The target was serine acetyltransferase from Vibrionaceae.

Target sequence: MLLLIRLVTYCIRRILGINSQISYQCAIGRRVRLPHRGDGVIISKYASIGNGVTIFQQVTIGINESKDEKNKKIIIGDGCYISSGAKIISCRLGDNVKVAPNRVVYKDANDNETLL

Starting antibody Fv, numbered sequentially along each chain: VH: QVQLVESGGGVVRPGRSLRLSCAASGFFLMFYSMNWVRQAPGKGLEWVAYIDNFEGEKYYRDSVKGRFTISRDDSKNTLYLQMNSLRTEDTAVYYCARTEYKVDKSLGPYGYMDVWGLGTTVTVSS VL: DIVMTQSPLSLSVTPGEPASISCRSSQSLVDDYGYSMLDWYLQKPGHSPQLLIYLASKRFSGVPDRFSGSGSGTEYTLKISRVEAEDVGVYYCMQDYEMPYTFGQGTKLEIK

Backbone model:
Amino acid sequence: MLLLIRLVTYCIRRILGINSQISYQCAIGRRVRLPHRGDGVIISKYASIGNGVTIFQQVTIGINESKDEKNKKIIIGDGCYISSGAKIISCRLGDNVKVAPNRVVYKDANDNETLL
Amino acid sequence: QVQLVESGGGVVRPGRSLRLSCAASGFFLMFYSMNWVRQAPGKGLEWVAYIDNFEGEKYYRDSVKGRFTISRDDSKNTLYLQMNSLRTEDTAVYYCARTEYKVDKSLGPYGYMDVWGLGTTVTVSS
Amino acid sequence: DIVMTQSPLSLSVTPGEPASISCRSSQSLVDDYGYSMLDWYLQKPGHSPQLLIYLASKRFSGVPDRFSGSGSGTEYTLKISRVEAEDVGVYYCMQDYEMPYTFGQGTKLEIK
Repeated sequence: MLLLIRLVTYCIRRILGINSQISYQCAIGRRVRLPHRGDGVIISKYASIGNGVTIFQQVTIGINESKDEKNKKIIIGDGCYISSGAKIISCRLGDNVKVAPNRVVYKDANDNETLL
Repeated sequence: QVQLVESGGGVVRPGRSLRLSCAASGFFLMFYSMNWVRQAPGKGLEWVAYIDNFEGEKYYRDSVKGRFTISRDDSKNTLYLQMNSLRTEDTAVYYCARTEYKVDKSLGPYGYMDVWGLGTTVTVSS
Repeated sequence: DIVMTQSPLSLSVTPGEPASISCRSSQSLVDDYGYSMLDWYLQKPGHSPQLLIYLASKRFSGVPDRFSGSGSGTEYTLKISRVEAEDVGVYYCMQDYEMPYTFGQGTKLEIK
């Protein structure tokens, strides 16, 4: 069952030109938007994505492998805007955080911050 | 400091064109949806156009649709309004305004126009 | 288009006294999430508009607490508990429930 679902999904993504790797184990909120069909988006199983989050192309939401299990988590608050090419690594973003293109984020951010 | 400054206004005859610019400083335009709002002499506020910061979707009031084009260049931190086939009723002060969008605990998006420009005057007369 | 109707269109108030401005919409401004999509703006003489209230009742950052908004559906009210000289200007309600966004006609507040 699971293997067949993965095979069918792979074929559909190839036909549609979708190049994203989103773990089925991560928690994703409602109304998450992926502009440009989520091209190049990578989301770890350790991620928790809030509601109404926008994730542009080539974004990586991943872990710092050197941290223990509880500190590997990535938490993205509601309404965050994550610009193309940003890397969010084992940290907590509050609600409505804006992340600039290609920014590497590895420290926590408060609600409504803009990370340049 | 956060600021929006419009330019490109002037006096033109009906049927001519003008291009308005709105330069943003103190913040990155790419994080915001943008509006043009106008005010005819002695009159109230009238929304004109909107462009989002997602895939650049554009919306217009009916009276300018087909004549005006809103656009943005986020690399130059600048919003534009191309105004073609101008009419006397387009005479107004034109403001740009940014829309801040947020999502709250109720999971609903909402927005408000929190920063307004200084305005630029467009006069269309024969 | 949603028509926004303000009342009164002009208001003259003694300093320290309350003021109340009404705004009516031609249809409900309550969205699927229960938010009243109605904002209030003040345009002081010679200045650009400034945001006062959003979502019918929420004060924008830096707005004095003497300003309050209320209402739902099609009827909305802006109240100033004690009018000050700096409150002079034109007040506009605006709906952002659906495009095109529309403003009320404005209410001019003057000091007696």

All the structures and binding effects described here came from a structure prediction model, and none was measured in the lab.

The VH F54->V mutant showed improved predicted binding to the target. In CDR-H2, the phenylalanine had rested against target loop residues R33, P35 and T54, whereas valine touched only P35. Losing contacts does not by itself explain a gain, but a compact side chain may have fitted this surface more easily than a ring. The mutant became the parent sequence.

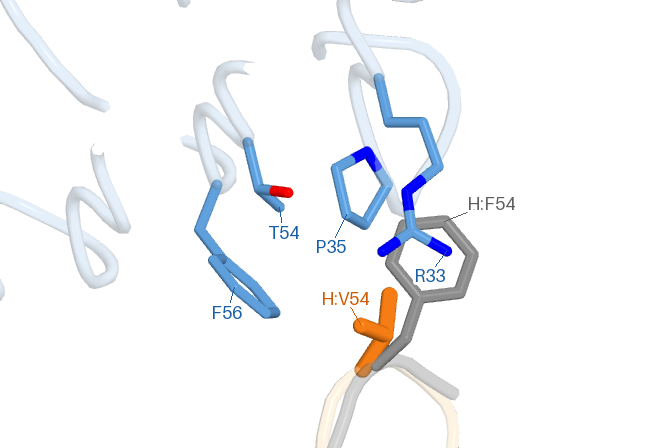
VH F54->V beside target R33, P35, T54 and F56, with the old side chain in gray, the new one in orange and target residues in blue. Only one of the repeated predictions is pictured each time, with dashes for its possible hydrogen bonds; only those that persist from model to model count as bonds in the text.

VH F31->E appeared to impair modelled binding severely and was dropped. This CDR-H1 phenylalanine had nestled among target Y81, K98, V99, A100 and T114, and with glutamate the antibody could not be placed reliably on the target. Despite the nearby lysine, the patch probably needed a nonpolar ring, and burying a carboxylate there would mean stripping away its water.

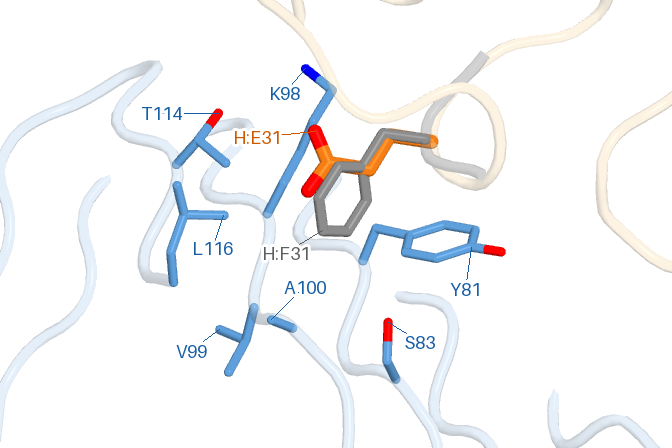
VH F31->E overlaid on the parent's pose, among target Y81, K98, V99, A100 and T114.

VH K102->Q was predicted to make the antibody a less potent binder than the parent sequence, so lysine stayed. From CDR-H3, it had lain against target N96 and hydrogen bonded to target N112. Glutamine only grazed N96 and lost the bond, and a new contact between VH L107 and target R31 did not compensate. Lysine's reach or charge may have mattered.

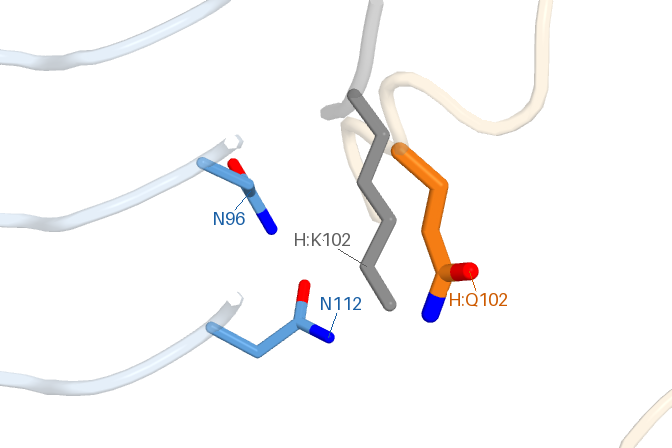
VH K102->Q next to target N96 and N112.

The antibody bearing VH M30->N was expected to stick to the target about as well as the parent sequence. The CDR-H1 methionine's contact with target P101 gave way to a backbone hydrogen bond with target Y81. That contact with the proline seemed dispensable, but the exchange offered no clear benefit and methionine was retained.

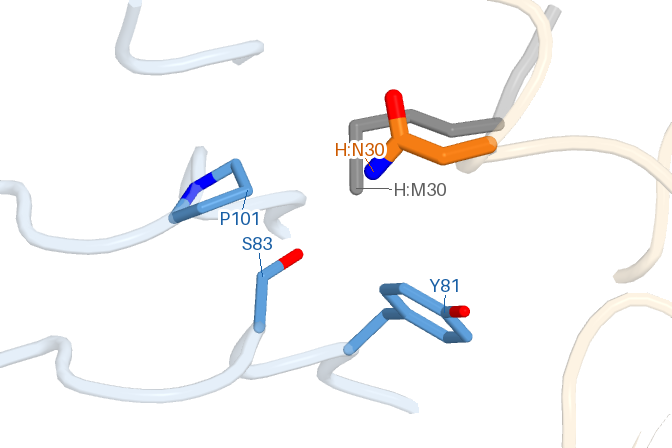
VH M30->N with target Y81, S83 and P101.

The VH F31->Y mutant showed reduced binding in the model and was set aside. Tyrosine kept the packing against target Y81, K98, V99 and T114, and hydrogen bonded to the backbone of target A100, a residue phenylalanine had simply leaned on. The bond may not have repaid the cost of fitting a hydroxyl into a snug, largely nonpolar site.

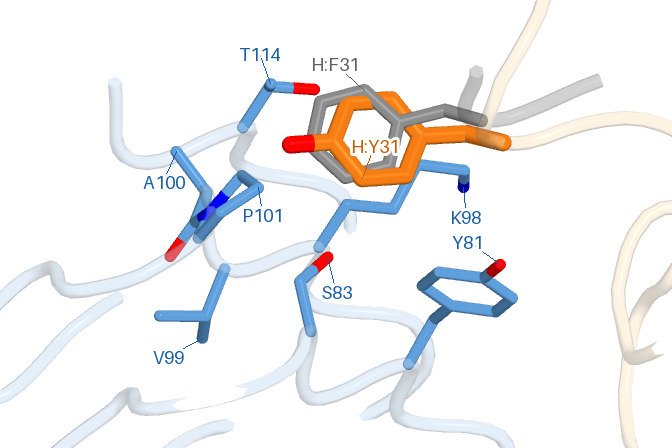
VH F31->Y surrounded by target Y81, K98, V99, A100 and T114.

VH N53->M appeared to weaken predicted binding sharply, so this CDR-H2 position remained asparagine. Both residues packed against target Y81 and made a backbone hydrogen bond to it, and the mutant even added a contact between VH V54 and target T54. The contacts did not explain the loss. Asparagine often stabilizes turns, so an effect on loop shape was one possibility.

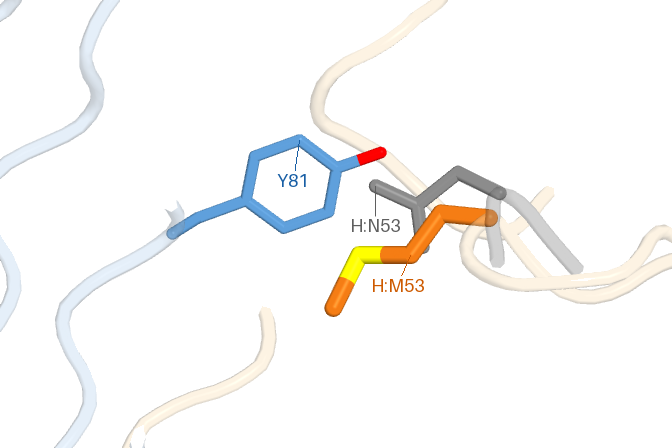
VH N53->M alongside target Y81.

VH F31->W probably left the antibody less potent at binding than the parent sequence, although this prediction was uncertain. Tryptophan still met target Y81, K98, A100 and T114, lost V99, reached L116 and hydrogen bonded to S83. The larger ring may have sat less comfortably in a space suited to phenylalanine, and it was not adopted.

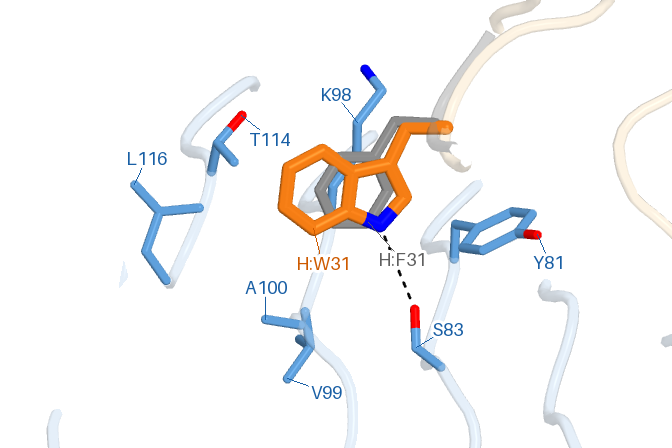
VH F31->W among target Y81, S83, K98, V99, A100, T114 and L116.

With VH F31->S, the antibody was predicted to stick far worse than the parent sequence. No dependable binding pose emerged, so there were no new contacts to interpret. Serine was presumably too small and polar to replace a ring spanning target Y81, K98, V99, A100 and T114. Phenylalanine stayed in place.

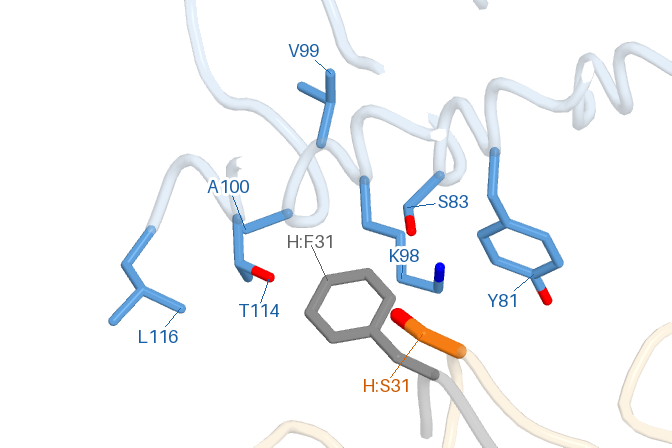
VH F31->S with target Y81, K98, V99, A100 and T114.

The VH M30->Y mutant showed essentially unchanged computed binding and was not carried forward. Like asparagine, tyrosine gave up the contact with target P101 and made a backbone hydrogen bond to target Y81. Similar results from such different residues suggested that this side chain contributed little, in contrast to its neighbor VH F31.

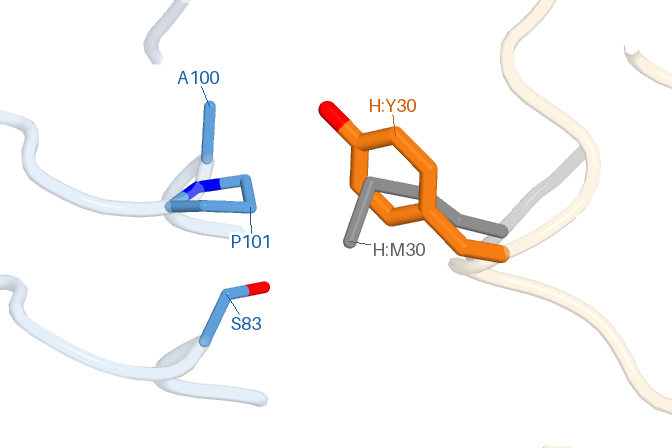
VH M30->Y near target S83, A100 and P101.

VH V103->Y appeared to improve modelled binding and was taken into the parent sequence. In CDR-H3, valine had touched target G52 and G79 and made a backbone hydrogen bond to target N96. Tyrosine kept that bond and the G52 contact, while trading G79 for target N51 and D78. A longer side chain with a polar end may have better suited these polar loop residues.

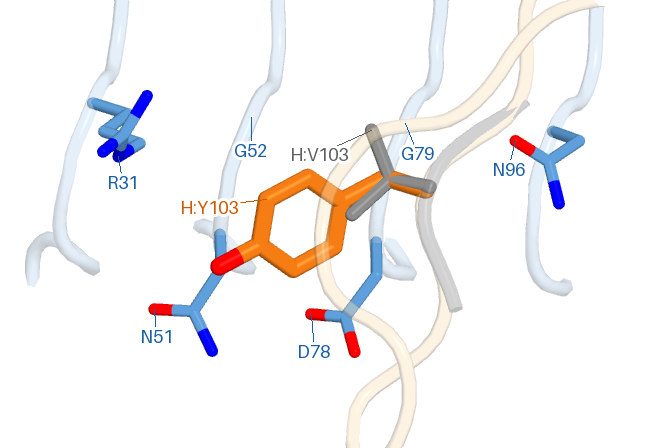
VH V103->Y beside target R31, N51, G52, D78, G79 and N96.

VH V54->W rendered the antibody a weaker predicted binder than the updated parent sequence, so valine was kept. Valine had sat against target P35, while tryptophan lay against target R33 instead. Aromatic rings often pair well with arginine, but both phenylalanine and tryptophan fared worse than valine here, which suggested that bulk was unwelcome.

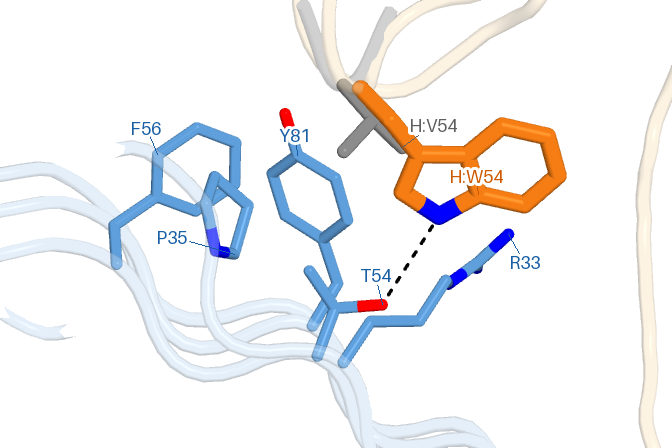
VH V54->W with target R33, P35, T54, F56 and Y81.

The antibody carrying VH K102->T was expected to hold the target far less well than the parent sequence, and the change was discarded. Lysine had packed against target N96, while threonine made no consistent contact with the target. In this parent, lysine lacked the hydrogen bond to target N112, so that bond could not be its whole value. Reach seemed a better explanation, since contact with N96 faded from lysine to glutamine to threonine, although both changes also removed a positive charge.

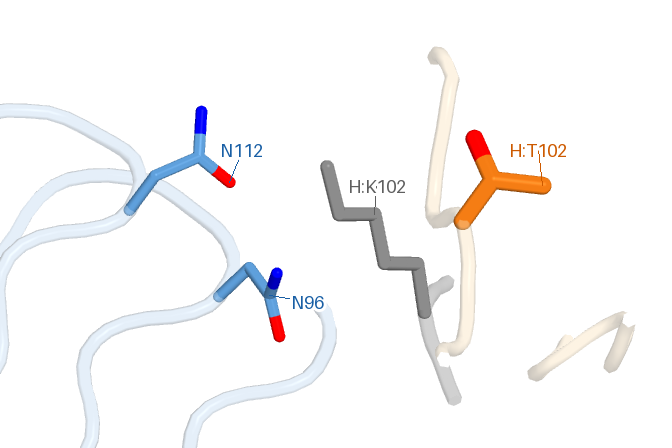
VH K102->T next to target N96 and N112.

The VH F31->Y mutant, now made in the parent containing VH Y103, again showed reduced predicted binding and was not kept. Tyrosine packed against target Y81, K98 and T114 and bonded to the A100 backbone, but this time lost phenylalanine's contact with V99. An added contact between VH V54 and target T54 did not rescue it. The hydroxyl thus seemed a liability in both backgrounds.

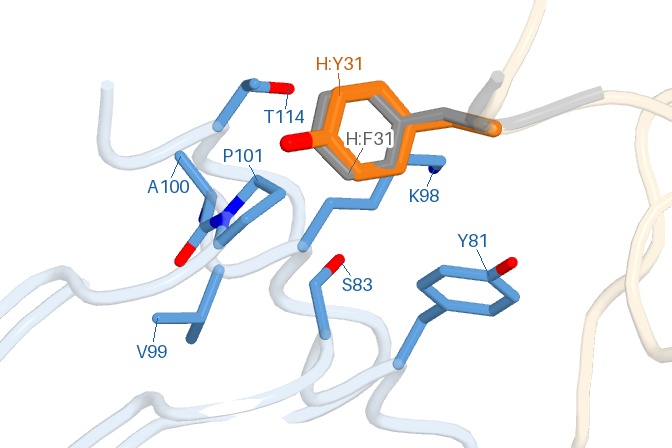
VH F31->Y among target Y81, K98, V99, A100 and T114.

VH Y103->E appeared to strengthen predicted binding and was carried forward. Glutamate retained tyrosine's contacts with target N51, G52 and D78 and the backbone hydrogen bond to N96, regained G79, and formed a salt bridge with target R31. Elsewhere, VH V54 picked up target R33 and T54, and VH P109 settled against R31. Pairing with the arginine plausibly drove the gain despite the acidic D78 nearby, though the extra packing may have helped.

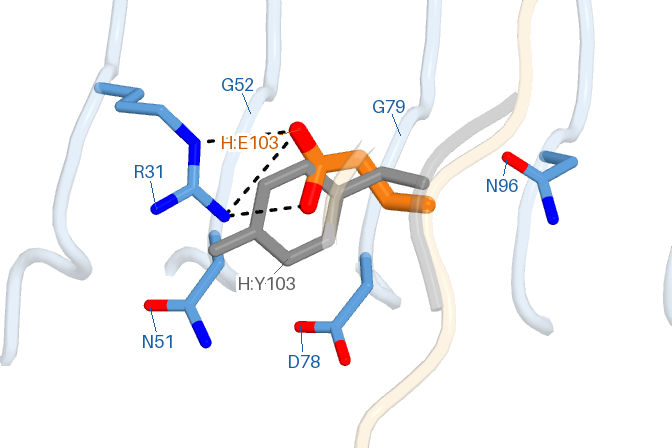
VH Y103->E beside target R31, N51, G52, D78, G79 and N96.

That mutant was the best design overall. It differed from the start by VH F54->V/V103->E, had a confidently modelled interface and was predicted to bind far better.

Final sequence: VH: QVQLVESGGGVVRPGRSLRLSCAASGFFLMFYSMNWVRQAPGKGLEWVAYIDNVEGEKYYRDSVKGRFTISRDDSKNTLYLQMNSLRTEDTAVYYCARTEYKEDKSLGPYGYMDVWGLGTTVTVSS VL: DIVMTQSPLSLSVTPGEPASISCRSSQSLVDDYGYSMLDWYLQKPGHSPQLLIYLASKRFSGVPDRFSGSGSGTEYTLKISRVEAEDVGVYYCMQDYEMPYTFGQGTKLEIK

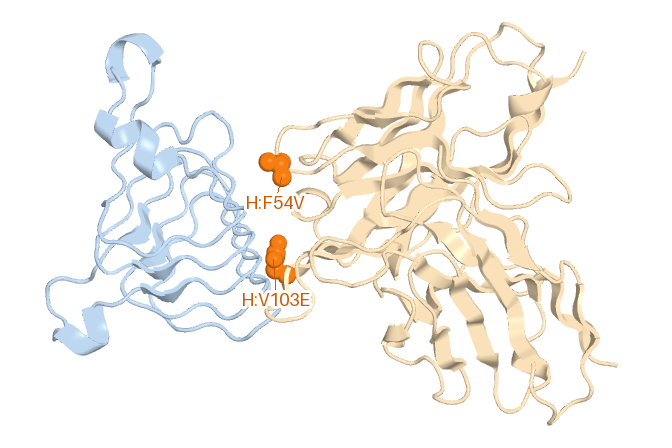
The whole final complex, with the target in pale blue, the antibody in pale orange and the VH F54->V/V103->E side chains as orange spheres.

For this target's loop surface, the predictions favored phenylalanine at VH 31, set among target Y81, K98, V99, A100 and T114, together with asparagine at VH 53 against Y81 and a compact valine at VH 54 by target P35. In CDR-H3, they favored a long lysine at VH 102 reaching target N96 and a glutamate at VH 103 pairing with target R31. VH 30 accepted methionine, asparagine or tyrosine about equally.

Other contacts in the final model were never tested by mutation. These included salt bridges from VH E100 to target K98 and from VH K105 to target D78 and D95, and a hydrogen bond from VL Y33 to target R31.

The predictions argued most strongly against glutamate or serine at VH 31, methionine at VH 53 and threonine at VH 102. They also disfavored glutamine at VH 102, bulky aromatics at VH 54, and tyrosine or probably tryptophan at VH 31, even though those rings at VH 31 each offered an extra hydrogen bond.